User: One tyrosine stands out on the patch I want to bind, an aromatic ring among leucines, lysines and glutamates. The target is ribonuclease VapC from Archaea, and the starting binder is a 75-residue miniprotein.
Target sequence: MIAVDSNIWIYYLDPTTEEHEKVKSELERVILSEEILTSTIIWMEVSHYLFKVSRLPRGELGGMIKKLLRLSTLRVADFDFAMLNESLDMLSERYRGRIGGRDATILAMMQDFGVKRIMTHDKGFKGLGLEVIDPV
Starting binder: MSLLDLLLETANMSDDEELAEVRAARDPDSETYRRYREVFRDAFPGSSEDPQGAGVLTIARVLFAPAAEEEEAAQ
How should I read the comparisons?

Advisor: As predictions. A structure-prediction model supplies the complexes and judges how well each mutant's interface holds, so nothing here is measured. The tyrosine is the target's Tyr12. Each mutant is compared with the parent sequence, the best design so far, and replaces it only if predicted to bind better.

User: Start with E18L, R61F and V62P. On the binder's second helix, Glu18 forms a salt bridge with the target's Lys67. On the fourth, Arg61 makes a backbone hydrogen bond to Ser72, while Val62 packs on Leu32 and Leu71 and pairs backbone to backbone with Ser72. With these substitutions, is binding tightened or loosened?

Advisor: Loosened, and by a wide margin, in the prediction. The model no longer settles on a trustworthy bound arrangement, so there are no new contacts to read. Proline fits poorly inside a helix, which may contribute, but the three substitutions aren't separated.

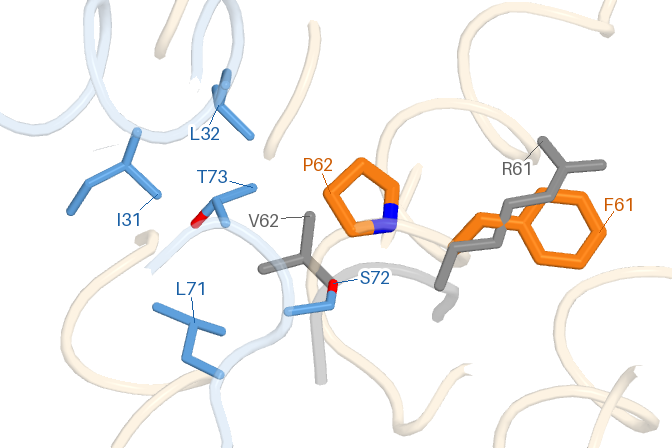
Close-up of V62P and R61F, with old side chains gray, new ones orange and target residues, including Leu32, Leu71 and Ser72, blue. Dashes in these pictures mark polar contacts in a single prediction; some don't hold up in repeat predictions, and the text doesn't count them.

User: Now the first helix and the loop after it: L4Y, L8R and N12F. Leu4 packs on the target's Tyr12 and has a backbone hydrogen bond to Glu28, Leu8 packs on Met64, and Asn12 only grazes Gly63. Would these substitutions disrupt binding?

Advisor: No, predicted binding improves, and all three carry forward into a new parent sequence. Tyr4 keeps its predecessor's contacts and also reaches the target's Pro15, His20 and Met64. Arg8 forms a salt bridge with Glu60 while still touching Met64, and Phe12 packs on Glu60 and Gly63. Larger aromatic surfaces and a matched charge plausibly help, though their shares are unknown.

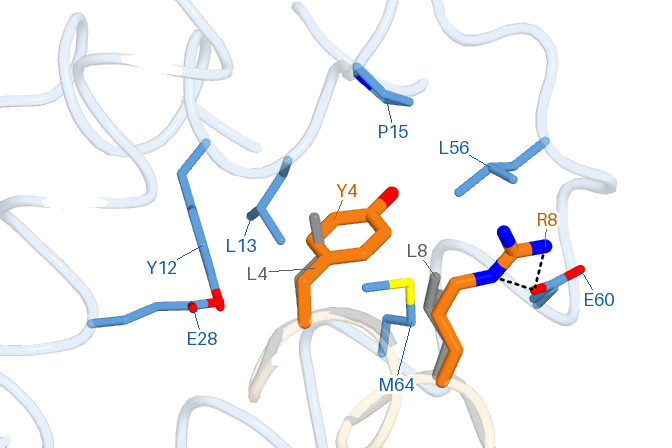
Close-up of L4Y and L8R beside the target's Tyr12, Pro15, Glu28, Glu60 and Met64.

User: Next, S2Y, L3H and T10Y. Ser2 sits lightly near the target's Lys24 and Glu28, Leu3 packs on Glu28, Ile31 and Leu32, and Thr10 just meets Lys67. Where does this mutant stand relative to the parent sequence?

Advisor: Far behind it, by prediction. Tyr10 does gain packing on the target's Lys67, Leu68 and Leu71, plus a side-chain hydrogen bond to Lys67's backbone. But the binder shifts: Tyr2 finds no lasting partner, His3 moves to Glu21, and Tyr4 loses Tyr12 and His20. Polar histidine is probably a poor stand-in for leucine beside Ile31 and Leu32.

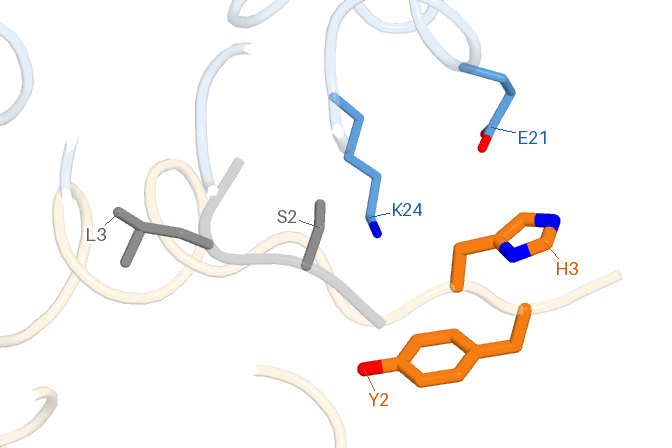
Close-up of L3H and S2Y near the target's Glu21 and Lys24, with the old binder laid onto the new pose.

User: Take R8Y, A43H and V62N. Arg8 has its salt bridge with the target's Glu60 and packs on Met64, Ala43 on the third helix lightly meets Arg29 and Leu32, and Val62 has the contacts described earlier. Tighter or looser?

Advisor: Much looser, as modelled. Tyr8 still packs on the target's Glu60 and Met64 but has no charge to pair. His43 gains packing and a side-chain hydrogen bond to Leu32's backbone. Asn62 keeps the backbone pairing with Ser72 and adds another hydrogen bond there, yet gives up both leucines. A polar side chain likely suits that greasy spot less well than valine.

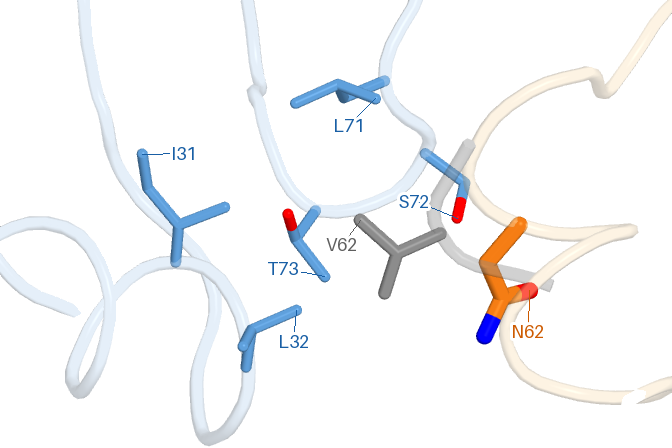
Close-up of V62N among the target's Ile31, Leu32, Leu71, Ser72 and Thr73.

User: Would A11G, T58D and F64Y disrupt binding? Ala11 on the first helix packs on the target's Gly63, while Thr58 on the fourth helix and Phe64 in the following loop merely brush Leu32 and Lys67.

Advisor: Yes, severely, according to the model. No dependable bound arrangement emerges, so the contacts cannot explain the fall. Glycine makes a helix more flexible, which is one possible factor among the three substitutions.

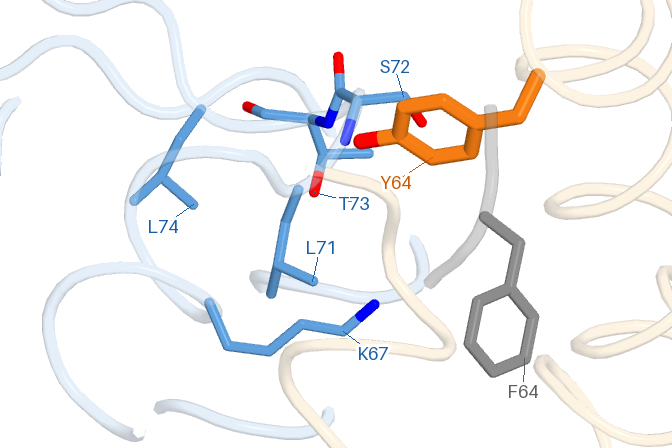
Close-up of F64Y near the target's Lys67, Leu71 and Ser72, with the mutant laid onto the earlier design's pose.

User: What of A43Y, V62F and F64K? The parent's Ala43 and Phe64 make only light contact, with the target's Arg29 and Leu32 and with Lys67 respectively, while Val62 holds Leu32, Leu71 and Ser72. Where does the mutant stand?

Advisor: Well behind the parent sequence, by prediction. Tyr43 packs on the target's Glu28, Arg29 and Leu32, and Lys64 now only skims Arg70. Phe62 reaches Leu71 and Ser72 but loses Leu32 and the backbone pairing with Ser72. Phenylalanine may simply be too bulky for valine's place.

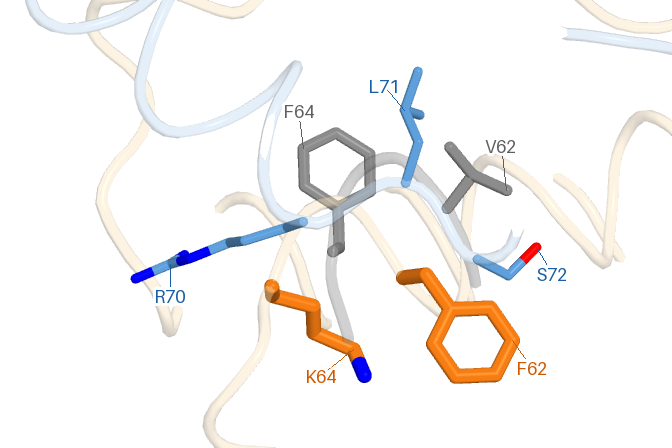
Close-up of V62F and F64K near the target's Arg70, Leu71 and Ser72, with the old binder laid onto the new pose.

User: Consider Y4L, L7I and D42N. Tyr4 has the contacts it gained on arrival, Leu7 packs on the target's Tyr12, Leu68 and Leu71, and Asp42 on the third helix sits close to Glu28, which carries the same charge. Is binding tightened or loosened?

Advisor: Seemingly neither; the prediction is about level, and the parent sequence stays. Leu4 keeps the target's Tyr12 and the backbone bond to Glu28 but loses Pro15, His20 and Met64. Ile7 exchanges Tyr12 for Lys67, and Asn42 has no steady contact. Removing the like charge near Glu28 may offset some of the lost packing.

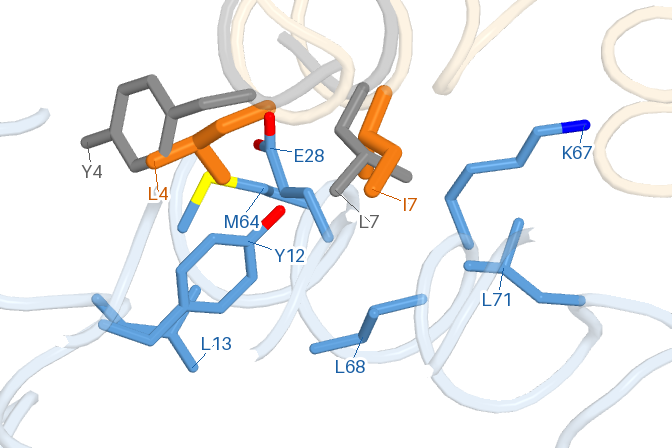
Close-up of Y4L and L7I near the target's Tyr12, Glu28, Lys67, Leu68 and Leu71.

User: Would L3F, L7F and R8K disrupt binding? Leu3 lies on the target's Glu28, Ile31 and Leu32, Leu7 on Tyr12, Leu68 and Leu71, and Arg8 pairs with Glu60 beside Met64.

Advisor: Yes, binding is predicted to weaken clearly. Phe3 keeps its neighbors and adds Leu71, while Phe7 shifts to the target's Met64, Lys67 and Leu68. Lys8 keeps the positive charge but not the salt bridge, and hardly meets Met64. Losing that charge pairing may matter, though the larger rings also rearrange the helix's contacts.

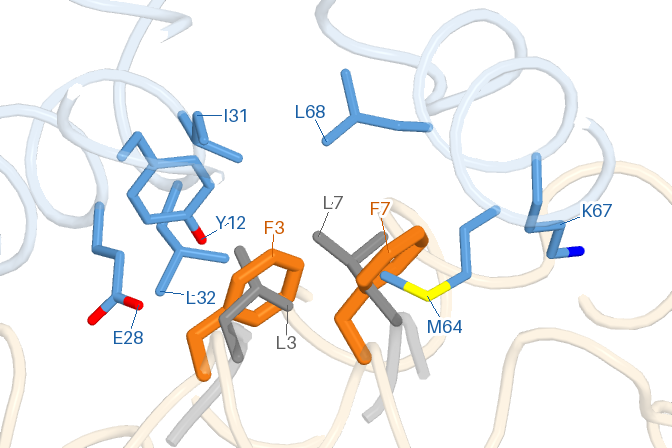
Close-up of L3F and L7F near the target's Tyr12, Glu28, Leu32, Met64 and Lys67.

User: Then F44T, R61E, V62L and A65L. Phe44, in the loop after the third helix, packs on the target's Arg29, Leu32 and Ser33. Arg61 and Val62 hold Ser72 as before, and Ala65 on the last helix barely meets Ser72. Where does this one stand?

Advisor: A long way behind the parent sequence, as predicted. Thr44 only grazes the target's Arg29. Glu61 and Leu62 keep their backbone bonds with Ser72, but Leu62 trades Leu32 for Ile31 and Thr73. Leu65 gains packing on Ser72. Threonine's smaller side chain probably cannot replace phenylalanine's packing.

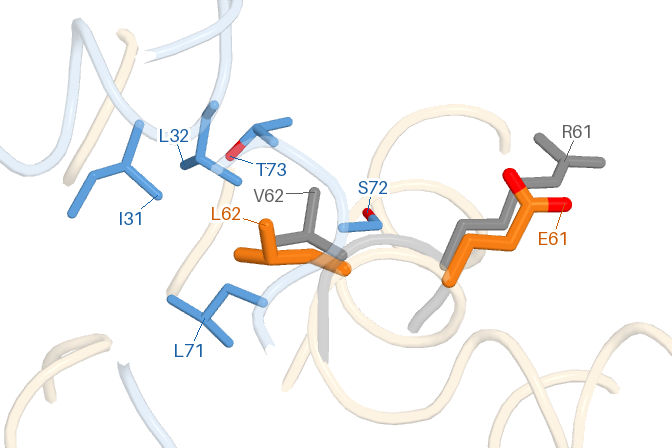
Close-up of V62L and R61E near the target's Ile31, Leu32, Leu71, Ser72 and Thr73.

User: How about R8L, A43V and P66G? Arg8 bridges to the target's Glu60 and packs on Met64, Ala43 lightly touches Arg29 and Leu32, and Pro66 on the last helix has no steady partner. Tighter or looser?

Advisor: Neither, as far as the model can tell, so the parent sequence is unchanged. Leu8 keeps the target's Met64 but loses the charge pairing, while Val43 packs on Glu28, Arg29 and Leu32. Gly66 remains without a partner. The added packing at position 43 may compensate for the lost salt bridge.

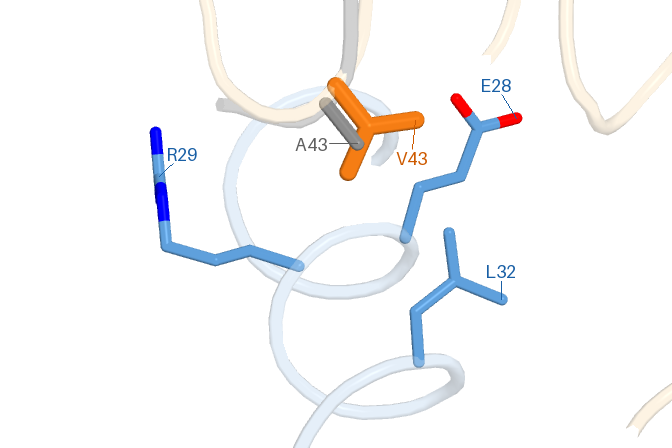
Close-up of A43V near the target's Glu28, Arg29 and Leu32.

User: Would L7E, D42G and F44I disrupt binding? Leu7 packs on the target's Tyr12, Leu68 and Leu71, Asp42 lies near Glu28, and Phe44 covers Arg29, Leu32 and Ser33.

Advisor: Yes, drastically, in the prediction, which yields no reliable bound arrangement. The new contacts are therefore unknown. A charged glutamate is likely unwelcome where leucine met largely greasy neighbors, but the other two substitutions could also contribute.

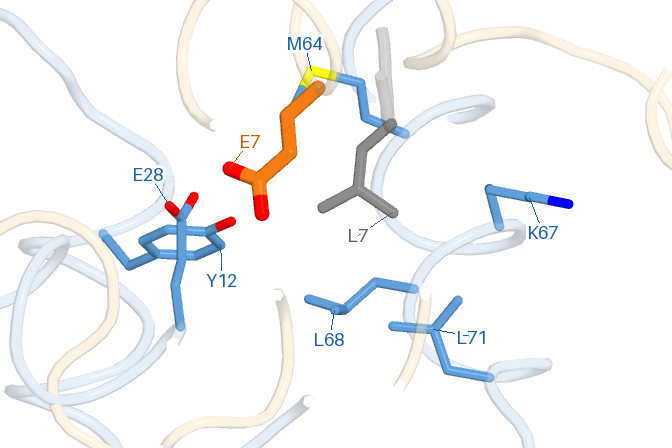
Close-up of L7E near the target's Tyr12, Lys67, Leu68 and Leu71, with the mutant laid onto the earlier design's pose.

User: Try L7V, F12E and I59Y. Leu7 is as before, Phe12 packs on the target's Glu60 and Gly63, and Ile59 on the fourth helix packs on Leu32. Where does the mutant stand?

Advisor: Far behind the parent sequence, by prediction. Val7 packs on the target's Lys67, Leu68 and Leu71, and Tyr59 stays on Leu32. Glu12 only brushes Gly63. It also brings a negative charge towards a site containing Glu60, a likely handicap.

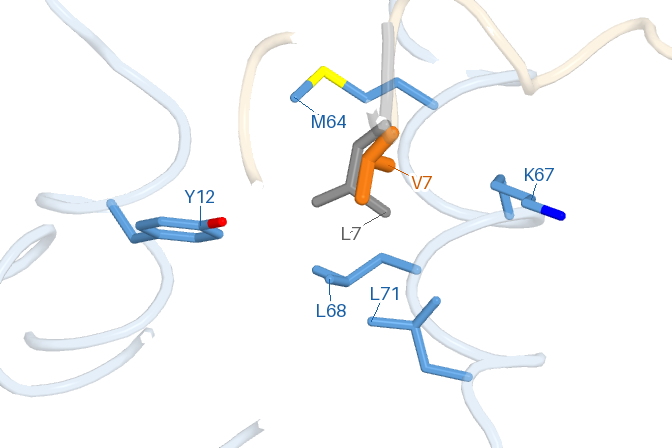
Close-up of L7V near the target's Tyr12, Met64, Lys67, Leu68 and Leu71.

User: Now L7I, A43T, P51E and A65L. Leu7 packs on the target's Tyr12, Leu68 and Leu71, Ala43 and Ala65 make light contact with Arg29 and Leu32 and with Ser72, and Pro51 on the fourth helix touches nothing steadily. Tightened or loosened?

Advisor: Tightened, by the model's reckoning, so all four substitutions enter the new parent sequence. Ile7 packs on the target's Lys67 and Leu71. Thr43 packs on Glu28, Arg29 and Leu32 and gains a backbone hydrogen bond to Arg29. Leu65 packs on Ser72, while Glu51 still has no steady contact. The fuller contacts at 43 and 65 may help, but no single substitution can claim the gain.

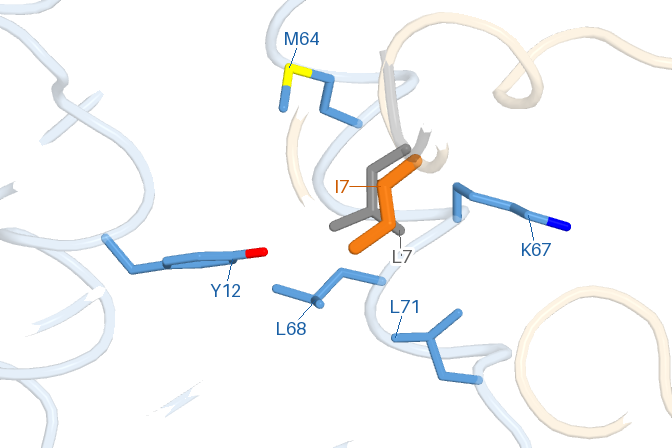
Close-up of L7I near the target's Tyr12, Met64, Lys67, Leu68 and Leu71.

User: Would Y4F, E18L and L63M disrupt binding? Tyr4 packs on the target's Tyr12, His20 and Met64, with backbone bonds to Tyr12 and Glu28. Glu18 bridges to Lys67, and Leu63 on the fourth helix has a backbone bond to Lys67.

Advisor: Yes, predicted binding is clearly weaker. Phe4 keeps those contacts and adds the target's Leu13 and Pro15, and Met63 keeps its backbone bond. Leu18, however, barely reaches Lys67. Losing that opposite-charge pairing is a plausible cause.

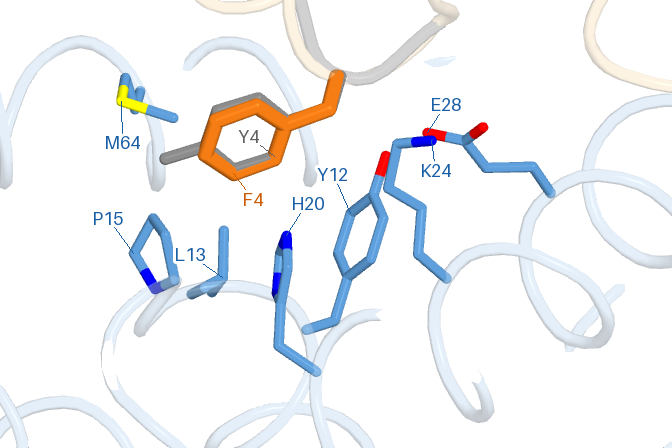
Close-up of Y4F near the target's Tyr12, Leu13, Pro15, His20 and Met64.

User: And I7M, A11I and F44A? Ile7 packs on the target's Lys67 and Leu71, Ala11 on Lys67, and Phe44 on Arg29 and Leu32. Where does the mutant stand?

Advisor: Behind the parent sequence, by a plain margin in the prediction. Met7 and Ile11 both spread over more of the target, including Met64 and Lys67. Yet Phe12 loses Glu60 and Gly63, Glu18 loses its salt bridge, and Ala44 touches nothing steadily. Alanine is probably too small to do phenylalanine's job.

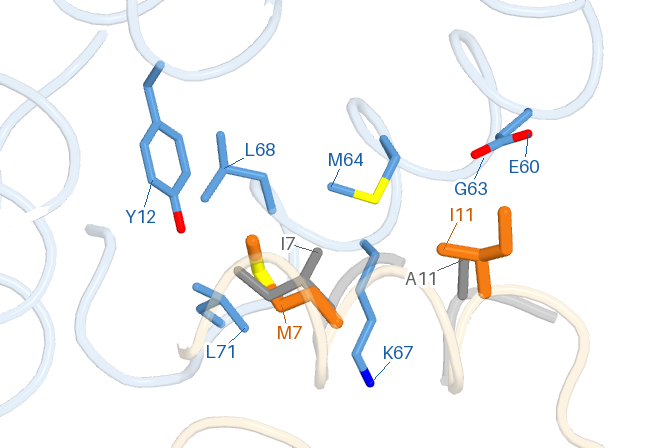
Close-up of I7M and A11I near the target's Tyr12, Glu60, Gly63, Met64 and Lys67.

User: Consider R8M, L63N, F64Y and L65Y. Arg8 pairs with the target's Glu60 and packs on Met64, Leu63 has its backbone bond to Lys67, Phe64 grazes Lys67, and Leu65 packs on Ser72. Tighter or looser?

Advisor: Much looser, on the model's evidence. Met8 hardly meets the target's Met64, Asn63 swaps its backbone bond for a faint touch on Leu71, and Tyr64 has no steady partner. Tyr65 keeps Ser72 and gains a backbone bond to Arg70. Uncharged methionine cannot pair with Glu60, which may be part of the loss.

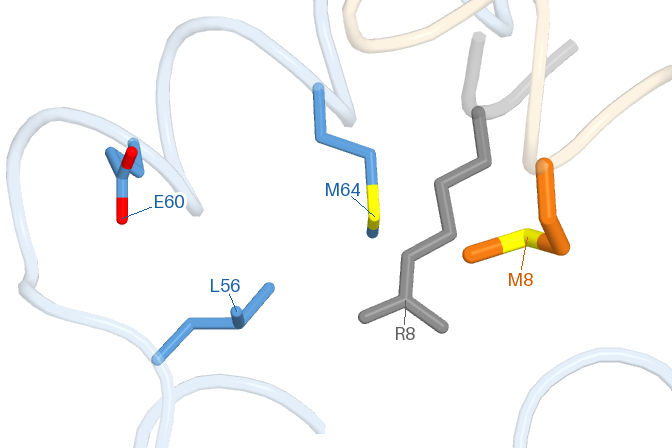
Close-up of R8M near the target's Leu56, Glu60 and Met64.

User: Which sequence comes out best?

Advisor: The parent sequence formed by L7I, A43T, P51E and A65L, on top of L4Y, L8R and N12F. It is predicted to bind better than the start.
Final binder: MSLYDLIRETAFMSDDEELAEVRAARDPDSETYRRYREVFRDTFPGSSEDEQGAGVLTIARVLFLPAAEEEEAAQ

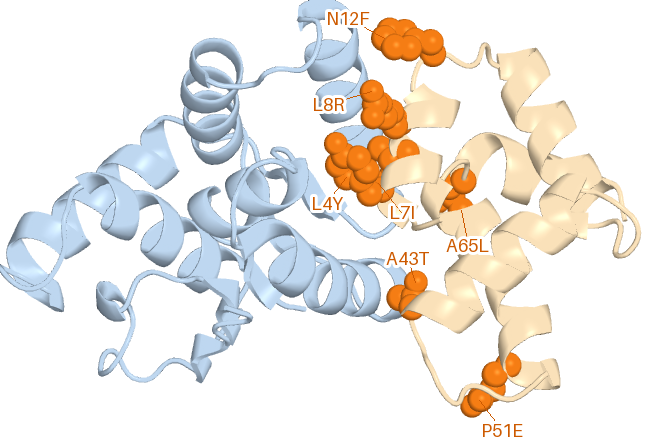
The whole final complex, with the target pale blue, the binder pale orange and side chains that differ from the start shown as orange spheres.

User: What does this target want from a binder?

Advisor: The predictions favor a greasy core with matched charges at its edge. Val62 serves the target's Leu32, Leu71 and Ser72; proline, asparagine, phenylalanine and leucine there all appear in mutants that fall far behind. Phe44 covers Arg29 and Leu32, and threonine, isoleucine and alanine there also accompany losses. Leu3 suits Ile31 and Leu32.

At position 7, near Lys67 and Leu71, isoleucine looks suitable; avoid glutamate. Position 4 favors a large greasy or aromatic side chain for Tyr12, with leucine apparently tolerable. Phe12 suits Gly63 and Glu60 better than an acid is likely to.

For charge, keep Glu18 facing Lys67. Arg8 matches Glu60, although leucine holds level alongside A43V. At 43, threonine or valine looks promising beside Arg29 and Leu32. Leu65 can pack on Ser72, but it appears in both a gain and a loss. Since substitutions always come in groups, these are leanings to test one at a time, not settled rules.